# Mutating a minibinder against L-2,4-diaminobutyric acid acetyltransferase

The surface this binder covered had two parts: an extended strand at the N-terminus of the target chain, and a neighboring patch of helices with exposed hydrophobic side chains. The target was L-2,4-diaminobutyric acid acetyltransferase from Roseobacteraceae, and the binder was a 71-residue miniprotein. All structures and binding changes here were predicted by computation, and none was observed experimentally.

Target sequence: MKHSLELFEQPIPILRSPRPEDGERVALLAKDDRKQVFGELLGELSDFEQFMNTSIVAEVEGEVVGAVLAYVPPYDPETLNILHVVIHENEENKGLGSLMLGQLMRREVCAGITRVETTISASDEVTWALFRRFAQWQRRRLDIKPFFTQALQPHRRHENDNQVTIQLSDEAENAA

Starting binder: DPYAGGPQIYAKLRDLDDPGRYINGYLRQHKDTGKWQLLAMIYSTEAPPELVDLIFDTFDEAIAYLEERLQ

Structure prediction before any mutation:
Amino acid sequence: MKHSLELFEQPIPILRSPRPEDGERVALLAKDDRKQVFGELLGELSDFEQFMNTSIVAEVEGEVVGAVLAYVPPYDPETLNILHVVIHENEENKGLGSLMLGQLMRREVCAGITRVETTISASDEVTWALFRRFAQWQRRRLDIKPFFTQALQPHRRHENDNQVTIQLSDEAENAA
Amino acid sequence: DPYAGGPQIYAKLRDLDDPGRYINGYLRQHKDTGKWQLLAMIYSTEAPPELVDLIFDTFDEAIAYLEERLQ
Repeated sequence: MKHSLELFEQPIPILRSPRPEDGERVALLAKDDRKQVFGELLGELSDFEQFMNTSIVAEVEGEVVGAVLAYVPPYDPETLNILHVVIHENEENKGLGSLMLGQLMRREVCAGITRVETTISASDEVTWALFRRFAQWQRRRLDIKPFFTQALQPHRRHENDNQVTIQLSDEAENAA
Repeated sequence: DPYAGGPQIYAKLRDLDDPGRYINGYLRQHKDTGKWQLLAMIYSTEAPPELVDLIFDTFDEAIAYLEERLQ
């Protein structure tokens, strides 16, 4: 077999659960107001231990360079709802998002998860790429539905959000 | 942190005949034991991608593992 092997001596990400002090750094990575607000909330919601157990951050030399912020709804314990994905510009296209989500999904708290879902704006290329790769990884399709909530938006924004769902179990089993 | 200040390597492996077969991996050496921790995503055309988080006694053993998995 012919292959290439490239080795780069460089600092690599360390993956861990978020701590409250990460909120400020996660907010600085966010490119929109919604993600920035959730980063700030991490620093103030120290009683969100369950939230921190279903979320993951990446740091390089003590600096947060990525995060997947997620929770499991109490009355839908088989669903992981991903609120935000943020990745530092310098870490894009290195597979970090897939590693974060993959490590997160291996945790005991995620053992019963059969569905991953999120709302993604059309311009959020990082989150779209992550979900496409994760669906390919799971051999599943992305179920994409337009997300429009006029009653909750008193003034219309030109943001095109989509509800994106990946089912991790066979549809035949779910139908039974 | 037992890995702080030790060697850290980003490894990229590609099958030159099949672009769907590749590996991205992070390797770091434990300062006290000298063992290597590998965190990698292994992509292939015949099976779902696989995340591995493994410990090896030596760097060469970790690389050999990745080369075997690329096949």

In the starting model, the binder's first strand paired through backbone hydrogen bonds with target Ser4, Glu6, Phe8 and Gln10. Its other strands lay over target Ile12, Leu15, Leu99 and Trp137, and its helix met the target's first few residues. Each variant below made one mutation in the incumbent, meaning the best design up to that point, and was compared with it.

## A40E

A40E, in the binder's third strand, was computed to be strongly unfavorable. The original alanine had only grazed target Leu99, and with glutamate the model could not place the binder reliably. A larger, charged side chain probably had no room beside that hydrophobic patch, though it could also have disturbed the binder's own fold.

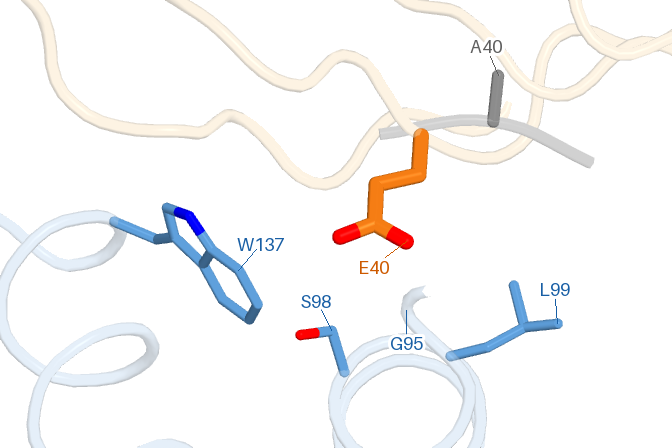
A40E is shown with target Gly95, Ser98, Leu99 and Trp137, with the old side chain in gray, the new one in orange and the target's residues in blue. Dashes in these pictures mark polar contacts in a single prediction; a bond that most other predictions lack is treated as absent in the text.

## Y26M

In the second strand, Y26M was also computed to be highly unfavorable. Binder Tyr26 had rested against target Ile12, Pro13 and Leu99, whereas the methionine variant had no dependable bound arrangement. Methionine is hydrophobic too, so the result suggested a need for the ring's broad, rigid shape.

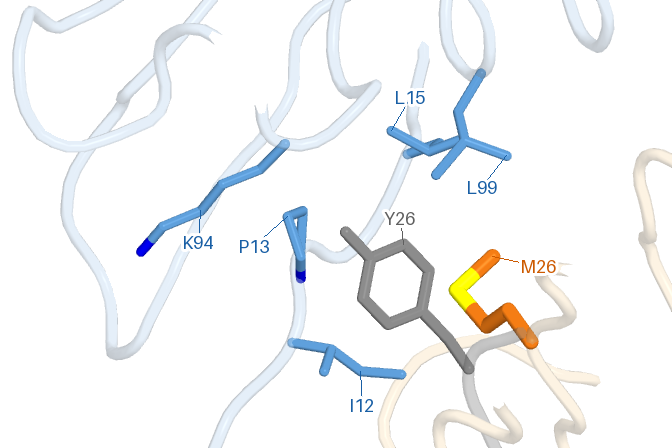
Y26M is shown with target Ile12, Pro13, Leu15, Lys94 and Leu99.

## Q71E

Q71E, at the binder's C-terminus, came out essentially neutral. Glutamine and glutamate both lay against target Met1, and their similar shapes probably made them interchangeable here. Binder Arg28 picked up a contact with target Ile14, to no clear benefit, and the starting design remained the incumbent.

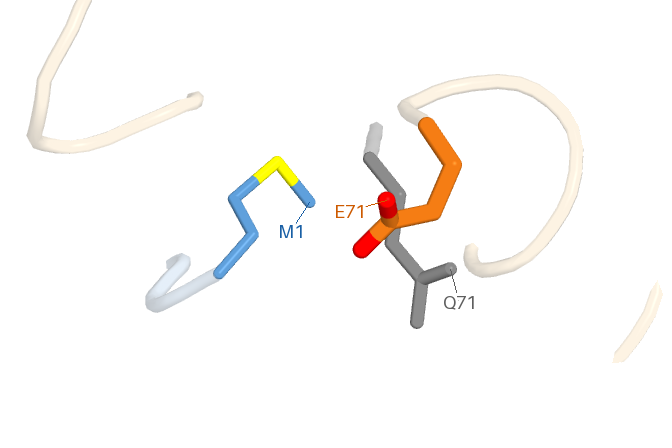
Q71E is shown beside target Met1.

## I9Y

The first-strand mutation I9Y was computed to be favorable. Binder Ile9 had contacted target Leu7, and tyrosine kept that contact while also reaching target Glu9. The larger ring plausibly covered more of the target strand, reinforcing the backbone pairing on either side. This variant became the incumbent.

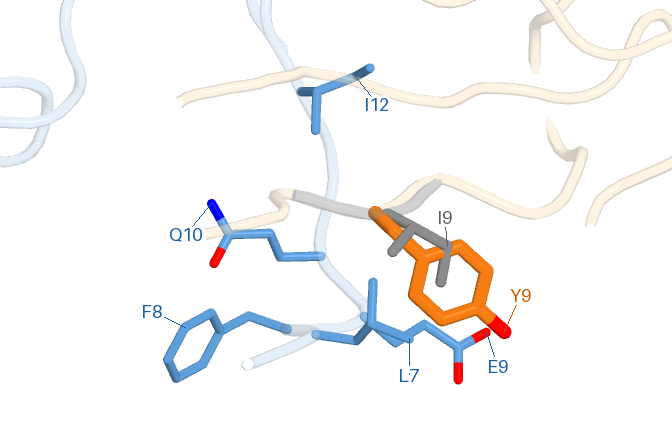
I9Y is shown with target Leu7, Phe8, Glu9, Gln10 and Ile12.

## R28E

Reversing a charge in the second strand with R28E was computed to be very unfavorable. Binder Arg28 had lain against target Ile12, which the shorter glutamate hardly reached. Arginine has a long aliphatic stem and a tip that donates hydrogen bonds, and losing these may explain the cost. A new contact between binder Ile63 and target Leu5 did not compensate.

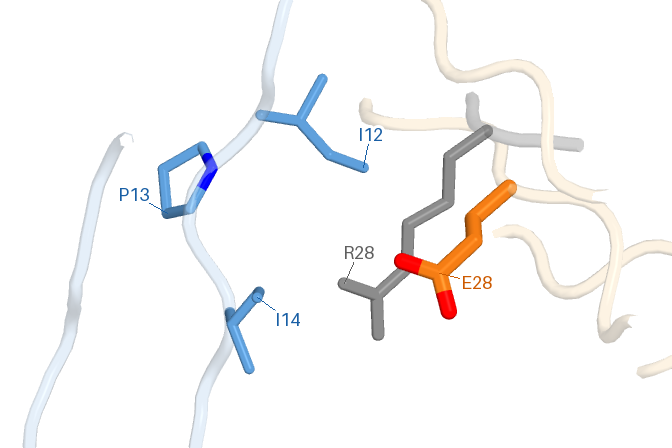
R28E is shown with target Ile12, Pro13 and Ile14.

## Y9E

Y9E, back in the first strand, was computed to be sharply unfavorable. Binder Tyr9 had covered target Leu7 and Glu9, but with glutamate no convincing complex emerged. The mutation removed the ring and brought a negative charge toward a leucine and another acid, either of which could have undermined the strand pairing.

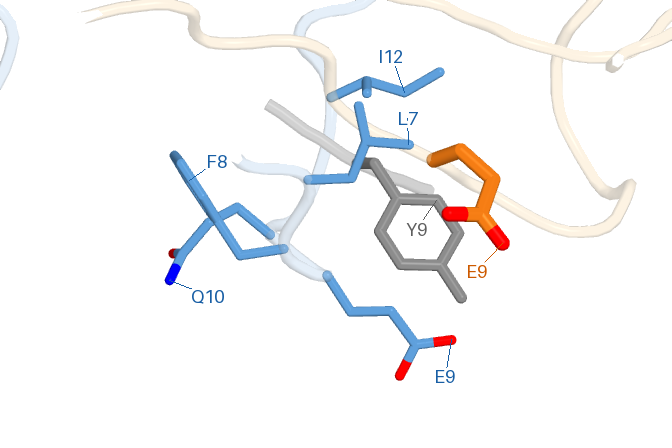
Y9E is shown with target Leu7, Phe8, Glu9, Gln10 and Ile12.

## Y26K

Lysine in the second strand, Y26K, was computed to be unfavorable by a wide margin. As with methionine, the tyrosine's contacts with target Ile12, Pro13 and Leu99 gave way to an uncertain binding position. Two flexible side chains, one neutral and one charged, had now done badly, which pointed to loss of the tyrosine ring as the shared problem.

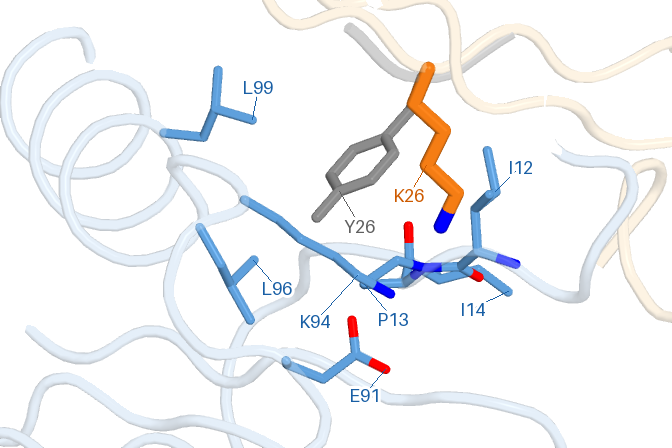
The Y26K variant is laid onto the earlier design's pose, with target Ile12, Pro13, Ile14, Glu91, Lys94, Leu96 and Leu99.

## E67K

E67K, in the binder's helix, made little computed difference. Glutamate had both touched and hydrogen-bonded to target His3, while lysine kept only the touch. Binder Leu70 also lost its contact with target Met1. These peripheral interactions apparently contributed little, and the incumbent was retained.

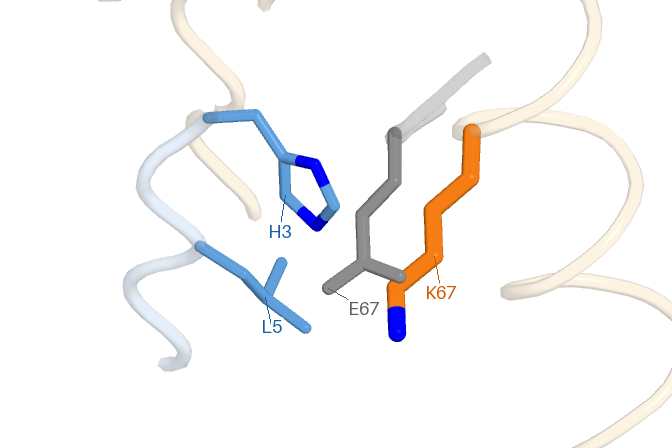
E67K is shown with target His3 and Leu5.

## L39V

Shortening a third-strand side chain with L39V was computed to be unfavorable. Binder Leu39 had spanned target Leu15, Leu99 and Gln103, but valine reached only Leu99, probably leaving the patch underfilled.

Other contacts shifted too. Binder Tyr9, Pro48 and Leu51 lost touch with target Leu7, Arg139 and Gly102, respectively. New hydrogen bonds from binder Tyr10 to the backbone of target Lys94, and from the backbone of binder Thr45 to target Arg139, did not offset the losses.

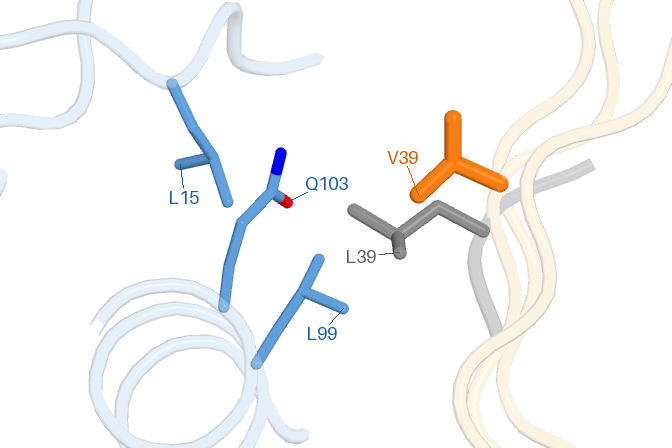
L39V is shown with target Leu15, Leu99 and Gln103.

## A4P

A4P, in the binder's N-terminal loop, was computed to be favorable. Neither alanine nor proline made lasting contact with the target. Elsewhere, binder Ile63 gained a contact with target Leu7, while binder Leu70 lost one with target Met1.

Those changes did not clearly explain the gain. Proline restricts the backbone and might have steadied the loop leading into the first strand, but that was only a guess. The variant, now carrying A4P and I9Y, became the incumbent.

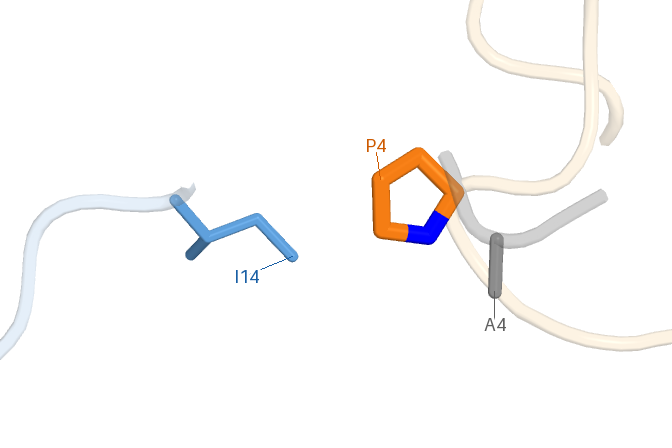
A4P is shown with target Ile14.

## L13V

The computed effect of L13V, in the first strand, was negligible. Binder Leu13 had sat against target Leu5, whereas valine only brushed target His3, Ser4 and Leu5. The binder's helix may have taken up the slack: its Leu66 and Glu67 gained contacts with target Leu5, and Glu67 made a backbone hydrogen bond with target His3, although binder Leu70 lost touch with that histidine. Leucine was kept.

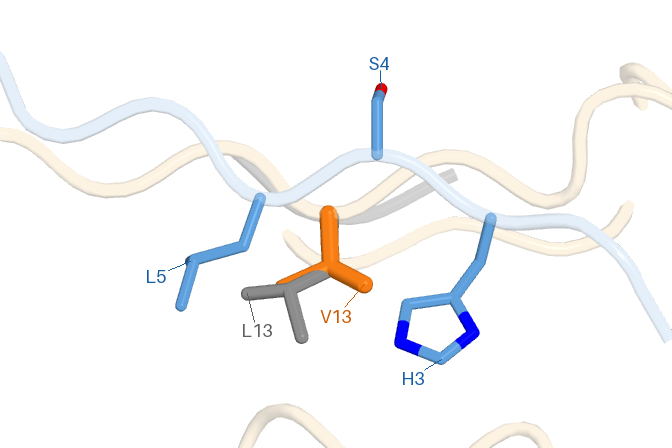
L13V is shown with target His3, Ser4 and Leu5.

## A11K

A11K, midway along the first strand, was computed to be severely unfavorable. The alanine had been in marginal contact with target Glu6 and Leu7, and lysine left the model unable to settle on a complex. An acid nearby might look inviting for lysine, but a long, charged side chain probably crowded the paired strands or the binder's core.

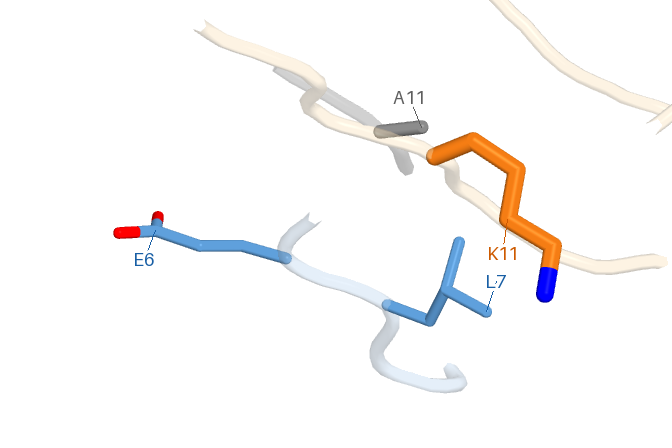
A11K is shown with target Glu6 and Leu7.

## E46Y

The loop mutation E46Y left the prediction about where it was. Binder Glu46 had only a faint contact with target Arg139 in the incumbent, and tyrosine found no consistent partner. The position probably lay too far out for a ring to help, and the mutation was not kept.

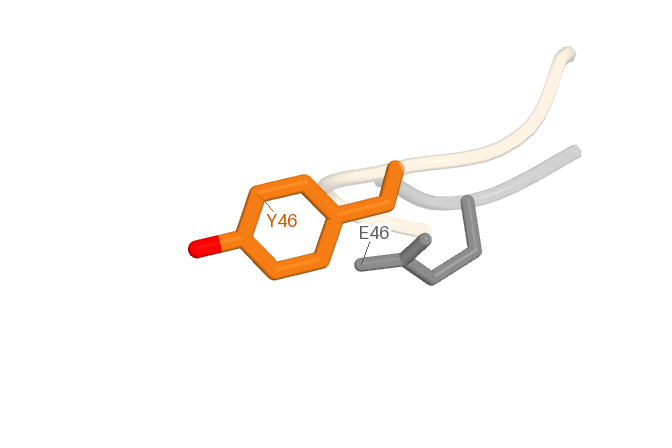
E46Y is shown alone, with no target residue close enough to be drawn.

## K12E

K12E, a charge reversal in the first strand, was computed to be roughly neutral. Both residues kept the backbone hydrogen bond with target Glu6. Glutamate gave up the lysine's contact with target Phe8 and put a like charge near Glu6, while binder Met41 lost contact with target Ser98. The tolerance suggested that this position contributed mainly through its backbone. Lysine stayed.

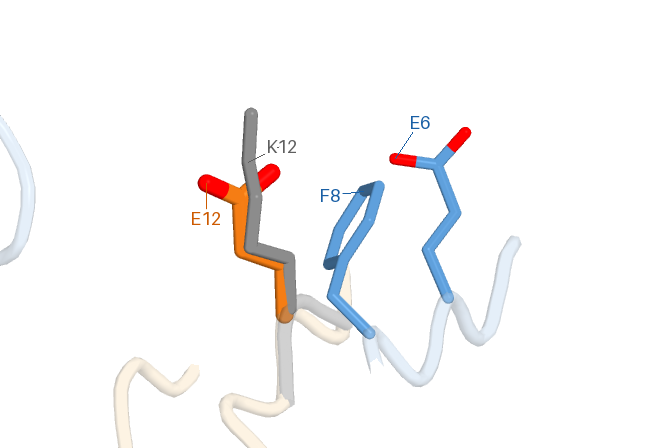
K12E is shown with target Glu6 and Phe8.

## Y43H

No appreciable change was computed for Y43H, in the third strand. Binder Tyr43 had skimmed target Ser98 and Arg133, and histidine skimmed target Trp137 instead. Trading one set of glancing contacts for another seemed to matter little, so the incumbent stood.

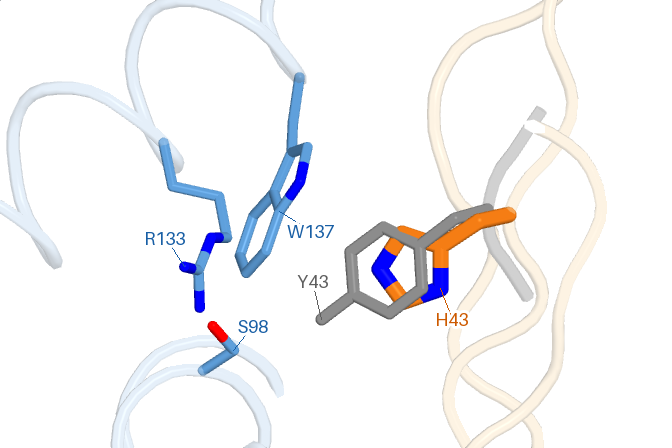
Y43H is shown with target Ser98, Arg133 and Trp137.

## Y9L

Y9L, in the first strand, was computed to be markedly unfavorable. In this incumbent, binder Tyr9 lay across target Leu7, Phe8 and Glu9, and leucine retained only Glu9. Binder Gln8, Leu51 and Phe59 also lost contacts with target Pro11, Leu99 and Leu7, respectively, although binder Leu13 gained one with target His3.

Tyrosine had thus outperformed isoleucine, glutamate and leucine. Hydrophobicity alone seemed insufficient, and the ring's reach along the target strand was the likelier advantage.

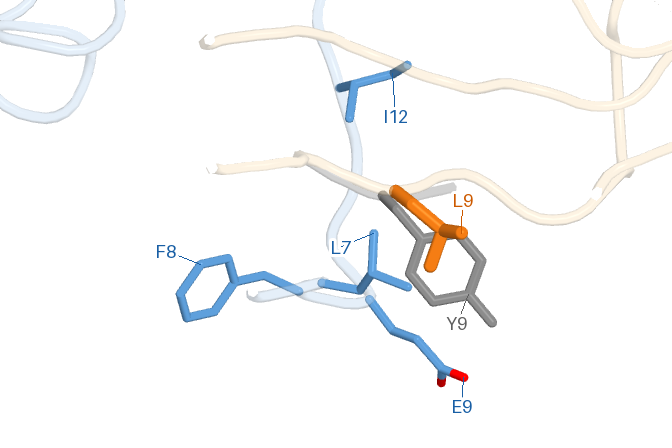
Y9L is shown with target Leu7, Phe8, Glu9 and Ile12.

## D53E

Lengthening a fourth-strand acid with D53E was computed to be neither favorable nor unfavorable. Both side chains hydrogen-bonded to target Gln103. Glutamate added some packing against that residue, while binder Leu51 lost contact with target Leu99. Either length could apparently supply the hydrogen bond, and aspartate was retained.

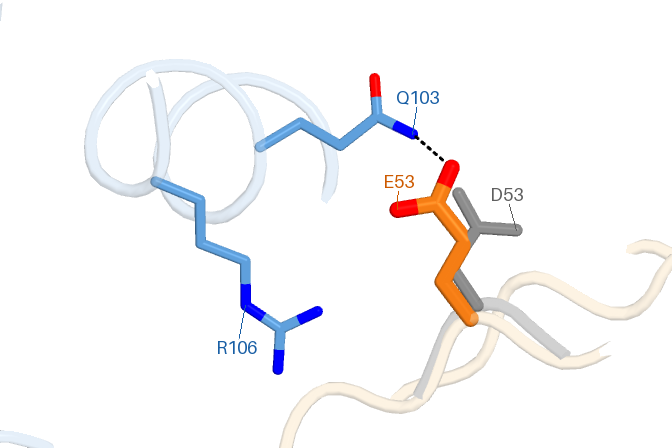
D53E is shown with target Gln103 and Arg106.

## The resulting design

The best design carried A4P and I9Y. It was predicted to bind far better than the starting design, with a confidently modelled interface.

Final binder: DPYPGGPQYYAKLRDLDDPGRYINGYLRQHKDTGKWQLLAMIYSTEAPPELVDLIFDTFDEAIAYLEERLQ

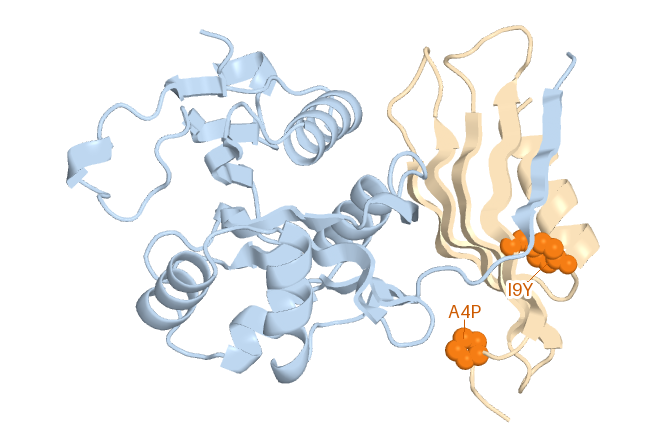
The whole final complex is shown with the target in pale blue, the binder in pale orange and the side chains that differ from the start as orange spheres.

## What this target wanted from a binder

The predictions favored a strand paired with the target's N-terminal segment, with backbone hydrogen bonds from binder positions 8, 10, 12, 14 and 16. Along it, they preferred tyrosine at position 9, covering target Leu7 through Glu9, and the small alanine at position 11. Proline at binder position 4 helped for reasons that remained unclear.

Across the adjoining patch, they favored binder Tyr26 over target Ile12, Pro13 and Leu99, and the full reach of binder Leu39 toward target Leu15 and Gln103. Binder Arg28 lay against target Ile12 and, in the final model, hydrogen-bonded to the backbone of Ile12 and Pro13. Binder Met41, Pro49 and Leu51 completed the cover around target Leu99 and Trp137, although they were never varied. Either acid served at binder position 53, opposite target Gln103.

The changes to avoid, by these predictions, were replacing binder Tyr9 or Tyr26 with nonaromatic residues, shortening Leu39, turning Arg28 into an acid, and putting large charged side chains in place of Ala11 or Ala40. Binder positions 12, 13, 43, 46, 67 and 71 each tolerated the one substitution tried, with no clear predicted gain.